Side-chain substitutions in a nanobody against a phage tail protein

The target is a phage tail protein from bacteria, with the sequence: MAEPYIGEIRPFGYNFAPYGWAYCTGSTMEISQNQVLFAIIGNRFGGDGRQVFKLPDLQGRVPMGSGTGPGLTPRSIASTVGEEVVTIAFPFMPQHNHSVVIEAAGGKSGPVTGAVPTSQFLAAATFVAAGPPTLELLYSKTVPNGNALASNALSEVGGQENSGIPASHENRQPFLVINFCIALDGVFPYRPQ

The starting nanobody, numbered sequentially along the chain like the target, is: QVQLVESGGGSAQPGGSLRLSCAVSGSTSSILIVGWFRQAPGKQRELVARITLIDDRTNYADSVKGRFTISRDNGWNTVYLQSNSLKPEDSAVYYCNVIRPVGRSRDTPDYWGQGTQVTVSS

Here is the predicted structure of the unmutated complex.
Amino acid sequence: MAEPYIGEIRPFGYNFAPYGWAYCTGSTMEISQNQVLFAIIGNRFGGDGRQVFKLPDLQGRVPMGSGTGPGLTPRSIASTVGEEVVTIAFPFMPQHNHSVVIEAAGGKSGPVTGAVPTSQFLAAATFVAAGPPTLELLYSKTVPNGNALASNALSEVGGQENSGIPASHENRQPFLVINFCIALDGVFPYRPQ
Amino acid sequence: QVQLVESGGGSAQPGGSLRLSCAVSGSTSSILIVGWFRQAPGKQRELVARITLIDDRTNYADSVKGRFTISRDNGWNTVYLQSNSLKPEDSAVYYCNVIRPVGRSRDTPDYWGQGTQVTVSS
């Protein structure tokens, strides 16, 4: 039967930690009772380094190789990076707009029953009397002070209703949860010279 | 078995320096941790400094950080505690402690020296 190396981390399919193993849940360990493990991992995962140290915390985290891969960000052992959920802050929204479409040709329909039509477009106003049709002037160069379209002229989409708060979304790739444990007991890992 | 000999204790003036030595002999090839502890009269023994020999990682008590330095020589098993800017509250018996695994690593015996007295004048 092969003994583990002290400080070896393994995934297990069990719902318990085997004898001589502990869950990687950031547990606090007494140095006096785990001196060899402390010599190997130190307090790089936490603790004061005098009386206690912490185990790695892999709860809700994916392990990542340490070092610097070609073209990749350097990653040191024990560092943690990333967010479980994210929201889009205002500066990160893509630039966009909404168009108002107006028919350039002369109007051919009147209002239907005083309601705002859903299948008709604003168009140039026309006056028809005896003779050719004429266009009415519908625009002003003077900017109206304090006048605007109704606040509901454009419908709202997205976010949390009535709050102005952006909704958050899941930021993690698809995952399967299994238990990670670290060996408290076993063979000392020899350091090459 | 491991034998420990502390030396370098004695008297100092406030602001002075002492260099404590812990010479380790015997079965030394598997030593993992060497520590300096101190015990003032009526107090419990407290950690002063620790060095982990696999990578020379050091840890210090807050009361001595920046003033004391633990180190070792490259050849043989001597560990030093350079104690600078000494204060009267540093007066204590200083002990060397060695951790060497025997068999399964969980059951590691502690090895302690007889201690060396450090006295800083008030």
């Amino acid at each position: 039967m092969a003994e583990p190396y002290i400080g070896e981390i393994r995934p297990f399919g069990y719902n318990f930690a085997p004898y001589g193993w502990a869950y990687c849940t950031g547990s606090t360990m007494e140095i006096s009772q785990n001196q060899v493990l402390f010599a190997i991992i130190g307090n790089r995962f936490g603790g004061d380094g005098r009386q206690v140290f912490k185990l790695p915390d892999l709860q809700g985290r994916v392990p990542m190789g340490s070092g610097t891969g070609p073209g990749l960000t350097p990653r040191s052992i024990a560092s943690t990076v990333g967010e479980e959920v994210v929201t889009i802050a205002f500066p990160f929204m893509p630039q966009h707009n909404h168009s108002v479409v107006i028919e350039a040709a002369g109007g051919k329909s009147g209002p239907v029953t005083g309601a705002v039509p859903t299948s008709q477009f604003l168009a140039a106003a026309t006056f028809v009397a005896a003779g050719p049709p004429t266009l009415e002037l519908l625009y002003s160069k003077t900017v109206p002070n304090g006048n605007a379209l109704a606040s509901n002229a454009l419908s709202e989409v997205g976010g949390q209703e009535n709050s102005g708060i952006p909704a958050s979304h899941e930021n993690r790739q698809p995952f399967l949860v299994i238990n990670f444990c670290i060996a408290l007991d076993g063979v000392f890992p020899y350091r090459p010279q | 078995q491991v034998q420990l000999v502390e030396s370098g204790g004695g008297s100092a003036q406030p602001g002075g320096s002492l260099r404590l030595s812990c010479a380790v002999s015997g079965s030394t090839s598997s030593i993992l941790i060497v520590g300096w502890f101190r015990q003032a009269p009526g107090k419990q023994r407290e950690l002063v400094a620790r060095i982990t020999l696999i990578d020379d990682r050091t840890n210090y008590a807050d009361s001595v950080k920046g003033r004391f330095t633990i180190s070792r020589d490259n050849g043989w098993n001597t560990v030093y505690l350079q104690s600078n800017s000494l204060k009267p509250e540093d007066s204590a018996v200083y002990y060397c402690n060695v951790i060497r695994p025997v068999g399964r690593s969980r059951d590691t015996p502690d090895y302690w020296g007889q201690g060396t007295q450090v006295t800083v004048s008030s």

All structures here are computed, so every effect on binding is a prediction rather than a measurement.

The first mutant combines Arg50Ser, Asn59Thr and Arg106Ile, and gives a predicted loss of affinity. In the starting binder, Arg50 of CDR2 lies against target Ile31 and Phe38 and hydrogen-bonds to the backbone of target Gly49 and Arg50. Binder Asn59 rests on target Gly49, and Arg106 of CDR3 on target Asp185. The mutant cannot be placed reliably on the target, and no one substitution can be blamed. The starting design remains the running best.

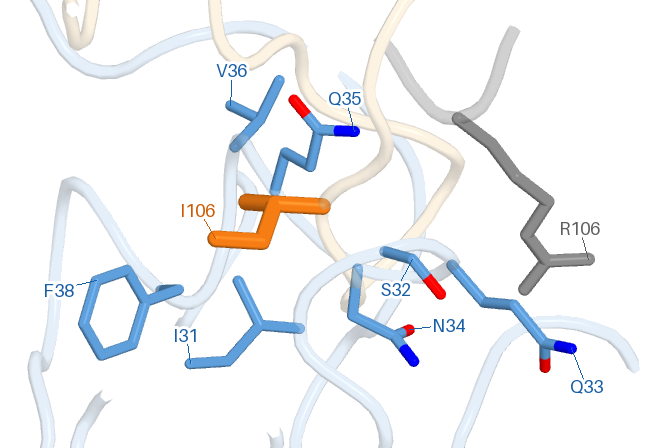
Arg106Ile, laid onto the earlier pose, with the old side chain in gray, the new one in orange and target Ile31 to Val36 and Phe38 in blue. Each close-up shows one of several predicted models, with close polar atoms joined by dashes; the text counts only contacts that most of the models share.

The Arg104Thr mutant is set against the running best, and its predicted binding is indistinguishable. Arg104 in CDR3 forms salt bridges with target Glu3 and Asp185, whereas the short, neutral threonine only grazes target Glu3 and Gly186. Binder Arg50 also loses contact with target Ile31. The salt bridges seem to contribute little, as is common for charge pairs that compete with water. The substitution is not kept.

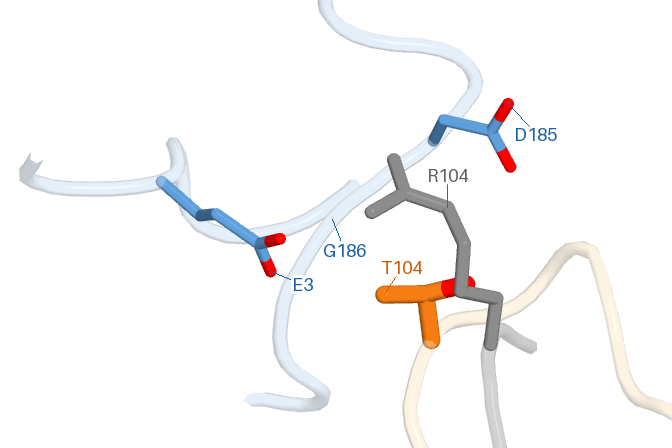
Arg104Thr with target Glu3, Asp185 and Gly186.

Ile54Val is predicted to make a poorer binder than the running best. Ile54 in CDR2 leans on target Arg191 and makes a backbone hydrogen bond to it. Valine is just one carbon smaller, yet the mutant has no dependable bound arrangement. Since valine offers the same backbone groups, the reach of the isoleucine side chain probably matters, and Ile54 stays.

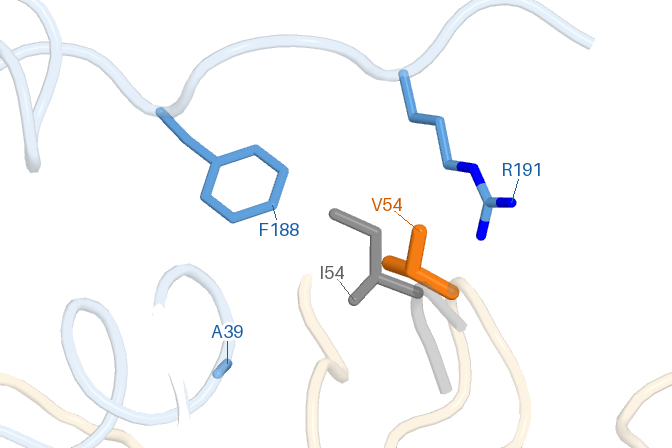
Ile54Val, laid onto the earlier pose, with target Ala39, Phe188 and Arg191.

For Ile33Met, Arg50Ser and Pro101Met together, the prediction is that binding is flat. In CDR1, Met33 keeps the contacts of isoleucine with target Gln35 and Ala39 and adds Val36. Binder Ser50 holds none of the arginine's contacts, and Met101 loses the proline's faint touch on target Val36. The nanobody shifts, bringing its Phe37 against target Ser32 and Gln35 and its Glu46 against target Arg50, while its Thr52, Ile54 and Asn59 lose their packing. The new contacts may offset the lost ones, but none of the substitutions is carried forward.

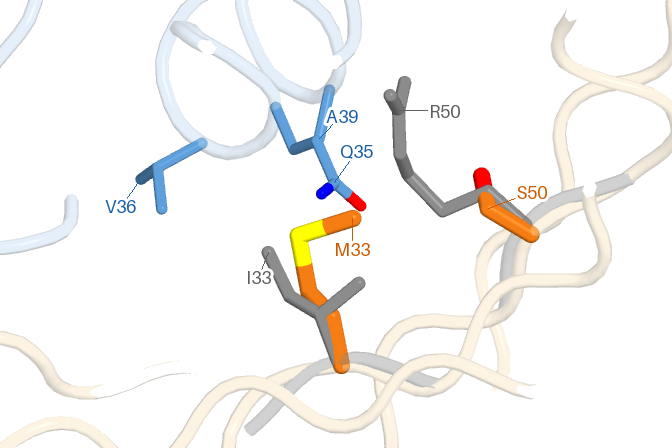
Ile33Met and Arg50Ser, with the old binder laid onto the new pose, beside target Gln35, Val36 and Ala39.

With Ile54Glu, Asp55Glu and Arg57Tyr, modelled binding deteriorates. In the running best, Ile54 contacts target Arg191 and Asp55 brushes it, while Arg57 hydrogen-bonds to the backbone of target Phe38 and Ala39, close to the like charge of target Arg44. A more acidic CDR2 might seem suited to these target arginines, but no convincing complex emerges. Charge matching alone appears insufficient, and the set is dropped.

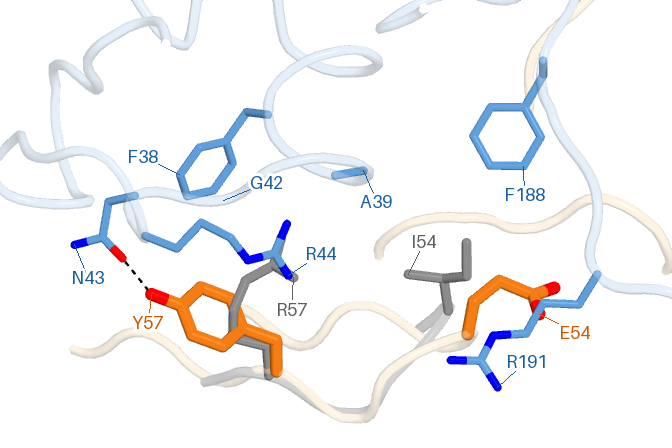
Ile54Glu and Arg57Tyr with target Phe38, Ala39, Arg44, Phe188 and Arg191.

The mutant carrying Arg50Trp, Asn59Gln and Asp110Leu shows a predicted loss of affinity. Tryptophan cannot reproduce the array of hydrogen-bond donors that binder Arg50 offers the target backbone, and glutamine lengthens the side chain resting on target Gly49. Asp110 in CDR3 only skims target Gln35. The mutant's placement is too uncertain to show which change is costly, and all three are set aside.

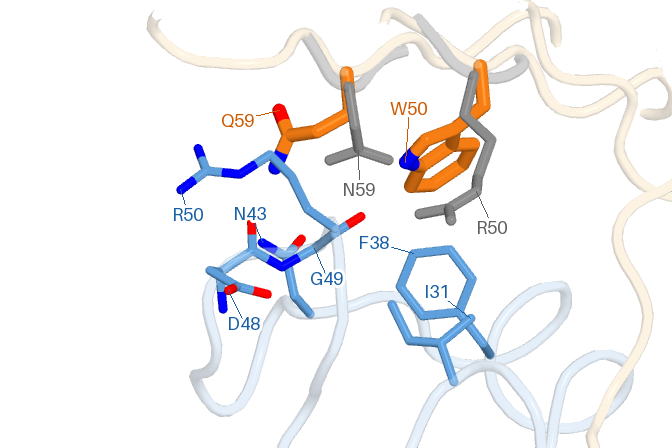
Arg50Trp and Asn59Gln, laid onto the earlier pose, with target Ile31, Phe38, Asn43, Gly49 and Arg50.

Set against the running best, the combination of Ile54Leu, Arg57Lys and Ser105Glu is computed to be inferior in binding. Leucine moves the branch point of the side chain beside target Arg191, and lysine keeps the charge near target Arg44 with less hydrogen-bonding capacity. Glutamate puts a charge where binder Ser105 meets the nonpolar target Ile6 and Val36. Any of these could be unfavorable, but there is no trustworthy pose to inspect, and none is retained.

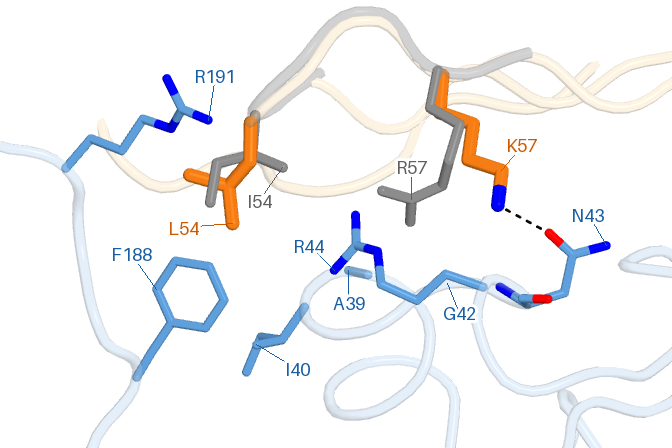
Ile54Leu and Arg57Lys with target Ala39, Ile40, Arg44, Phe188 and Arg191.

Arg50Gly alone is expected to give a poorer binder than the running best. Glycine removes the whole side chain that spans target Ile31, Phe38 and the backbone of Gly49 and Arg50, and the nanobody no longer settles into a clear position. The binder's arginine is kept. It probably anchors the original pose, given that the mutant that tolerates serine here carries other changes and sits differently.

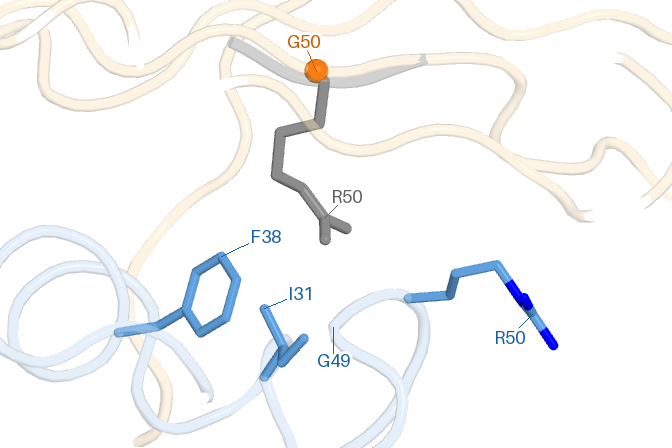
Arg50Gly, laid onto the earlier pose, with target Ile31, Phe38, Gly49 and Arg50.

For Pro101Leu, the prediction is that binding is up. Pro101 in CDR3 scarcely reaches target Val36, whereas leucine lies against the ring of target Phe188. Binder Ile33 loses its contact with target Gln35, but covering an aromatic surface plausibly outweighs this. Hydrophobicity may not suffice by itself, since methionine here finds no lasting contact in the earlier, shifted mutant. Pro101Leu is carried forward in the new running best.

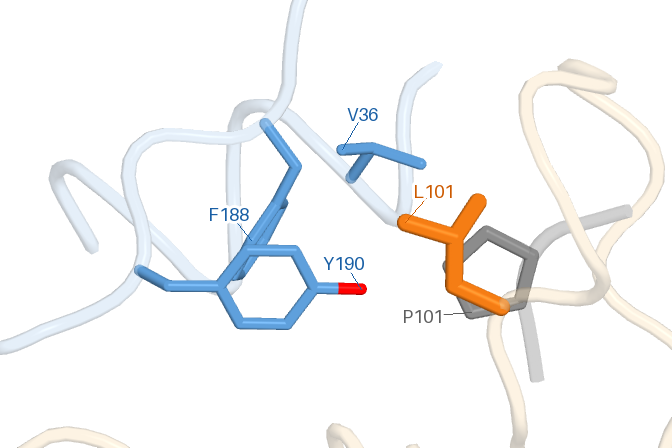
Pro101Leu with target Val36, Phe188 and Tyr190.

With Ile54Val, Leu101Pro and Arg106Ser, predicted binding deteriorates sharply. In the running best, Ile54 and Leu101 both lie on target Phe188, Ile54 also holds target Arg191, and Arg106 forms a salt bridge with target Asp185. The mutant has no credible pose and is discarded. It reverses the leucine gain and repeats a valine that is unfavorable alone, so the result says little about Arg106Ser.

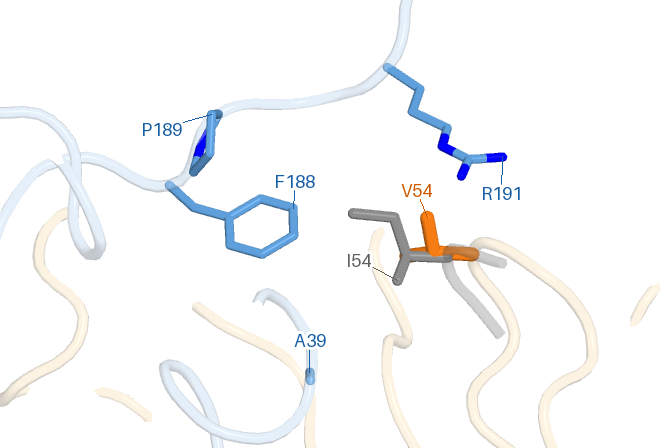
Ile54Val with target Ala39, Phe188, Pro189 and Arg191.

Asn59Gly brings a large predicted loss of affinity. In the running best, this CDR2 asparagine hydrogen-bonds to target Asn43 and rests on target Gly49; with glycine, the complex is no longer well defined. The small amide seems well matched to this target loop, and glycine may also loosen the binder's backbone. The earlier threonine and glutamine mutants agree with this reading without isolating it. Asn59 stays.

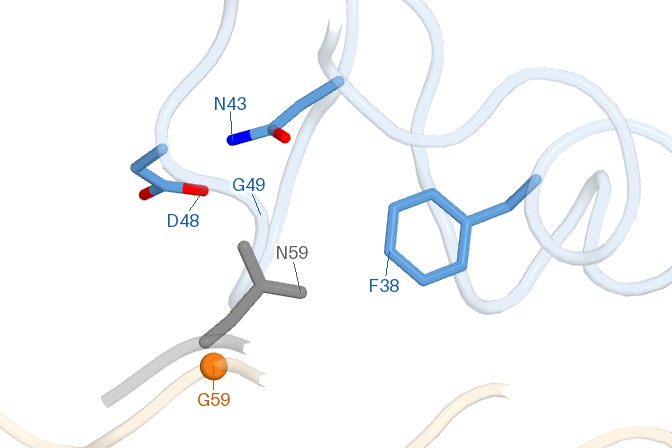
Asn59Gly with target Phe38, Asn43, Asp48 and Gly49.

The mutant with Arg57Ile, Arg100Thr and Pro109Asp is set against the running best, and its predicted binding is superior. Ile57 gives up the arginine's hydrogen bonds to the backbone of target Phe38, Ala39 and Ile40, but still meets target Gly42 and places no positive charge beside target Arg44. Binder positions 100 and 109 make no lasting contact before or after. Elsewhere, binder Asp55 gains a salt bridge with target Arg191, Ile33 regains target Gln35, and Leu101 reaches target Val36. Relief of charge repulsion is a plausible cause, although the credit cannot be divided. All three substitutions enter the running best.

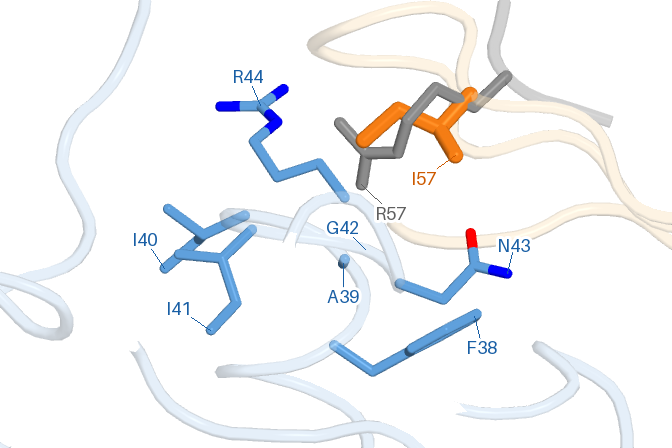
Arg57Ile with target Phe38 through Arg44.

Ser105Lys is predicted to leave the binder on par with the running best. Ser105 in CDR3 now only brushes target Ile6, Val36, Asp185 and Gly186, while lysine forms a salt bridge with target Glu3 and lies along Gly186. Binder Arg104 gains a hydrogen bond between its backbone and that of target Phe188, but binder Arg106 leaves target Leu184. Charge pairing with Glu3 again seems worth little, and serine is retained.

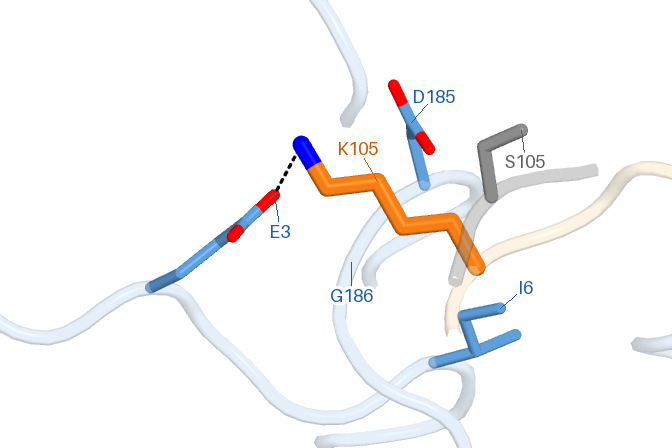
Ser105Lys with target Glu3, Ile6, Asp185 and Gly186.

For Thr52Met, Ile54Val and Arg104Met, computed binding is down by a wide margin. Binder Thr52 sits against target Phe38 and Ala39, but the longer methionine keeps only Phe38. Val54 meets target Ala39 and Ile40, giving up the isoleucine's packing on Phe188 and backbone hydrogen bond to Arg191. Position 104 grazes target Gly186 and Val187 either way. Binder Asn59 also loses its hydrogen bond to target Asn43, and Ile33 its contact with target Gln35. A disturbed CDR2 fit is the likeliest explanation, and the set is rejected.

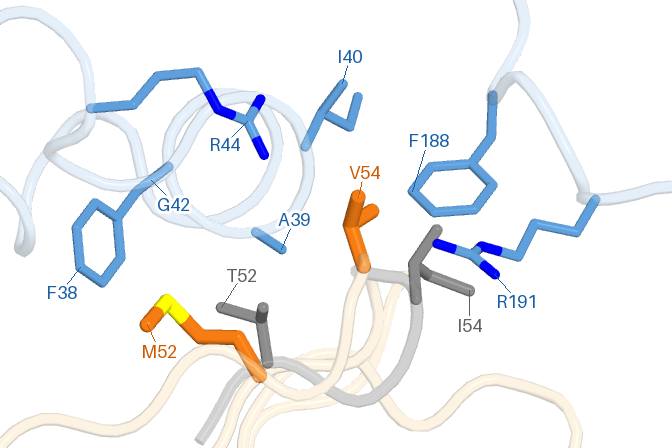
Ile54Val and Thr52Met with target Phe38, Ala39, Ile40, Phe188 and Arg191.

With Ile31Val in the binder's CDR1, predicted binding improves. Neither isoleucine nor the smaller valine makes a persistent contact with the target, so the contacts do not explain the gain. The mutant becomes the running best.

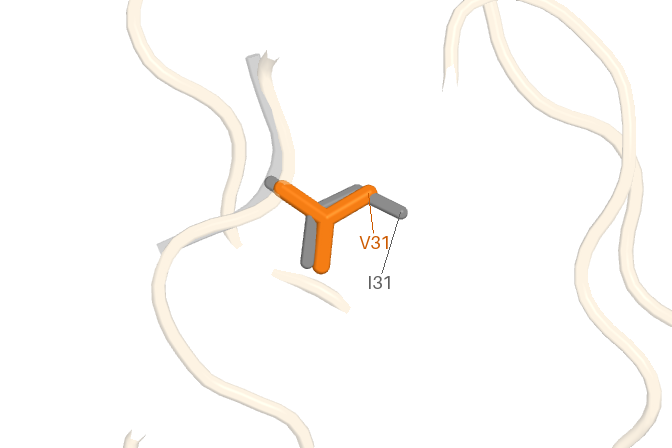
Ile31Val in the binder, with no target residue close enough to be drawn.

Leu32Phe gives a large loss of predicted affinity. Leu32 in CDR1 fits among target Val36, Ala39 and Phe188, where a helix meets a loop. Phenylalanine keeps these partners and adds target Gln35, so no lost contact accounts for the result. The rigid, bulkier ring may fit less comfortably in a space that suits leucine, which is kept.

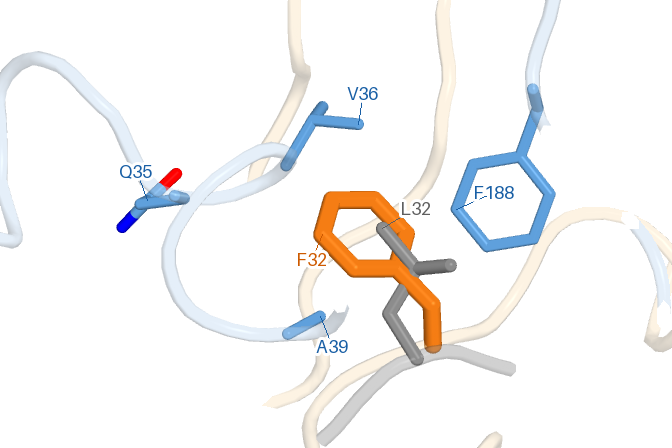
Leu32Phe with target Gln35, Val36, Ala39 and Phe188.

When Asp110Met is set against the running best, the two are indistinguishable in modelled binding. Both side chains make only glancing contact with target Gln35, suggesting that this CDR3 position is peripheral. Binder Ile54 gains a contact with target Pro189, and binder Arg106 a salt bridge with target Asp185, without evident benefit. The substitution is not adopted.

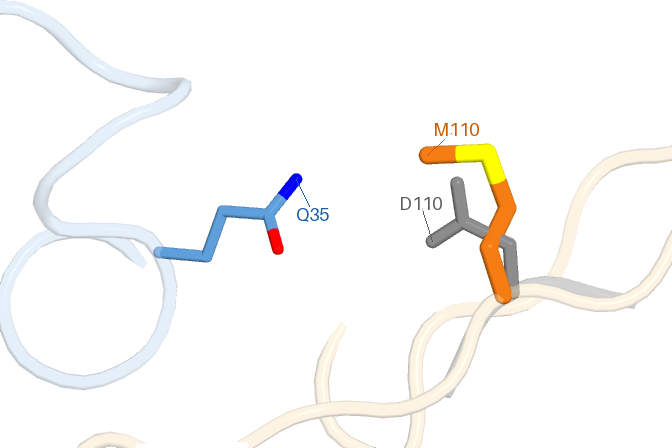
Asp110Met with target Gln35.

The best design overall carries Ile31Val, Arg57Ile, Arg100Thr, Pro101Leu and Pro109Asp, and has the sequence: QVQLVESGGGSAQPGGSLRLSCAVSGSTSSVLIVGWFRQAPGKQRELVARITLIDDITNYADSVKGRFTISRDNGWNTVYLQSNSLKPEDSAVYYCNVITLVGRSRDTDDYWGQGTQVTVSS

It is predicted to bind far better than the starting nanobody, although its interface is modelled with only moderate confidence.

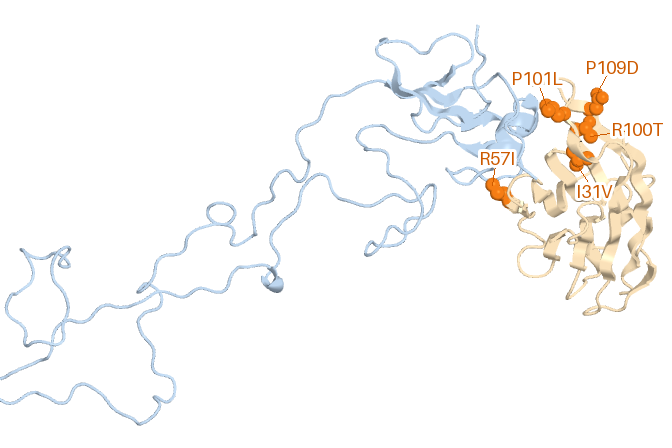
The whole final complex, with the target in pale blue, the binder in pale orange and the side chains that differ from the start as orange spheres.

The predictions favor a binder that covers target Val36, Ala39 and Phe188 with aliphatic side chains of closely matched size: leucine at 32 and 101 and isoleucine at 54, with Ile33 alongside. They also favor polar anchors on the neighboring target loop, with binder Arg50 bonding to the backbone of target Gly49 and Arg50, and binder Asn59 to target Asn43. Near target Arg44 and Arg191, the preferred design offers an acidic Asp55 and a neutral Ile57, although Ile57 is supported only in company with Thr100 and Asp109. Valine is favored at binder position 31 for reasons the contacts do not reveal.

The changes to avoid in the binder, by these predictions, are shortening Ile54, enlarging Leu32 to phenylalanine and stripping the side chain from Arg50 or Asn59. Lengthening Thr52 is suspect, but is not tested alone. Salt bridges from CDR3 to target Glu3 and Asp185 come and go with little predicted effect on binding, and appear to matter less than the fit of the aliphatic cluster and the hydrogen bonds of binder Arg50 and Asn59.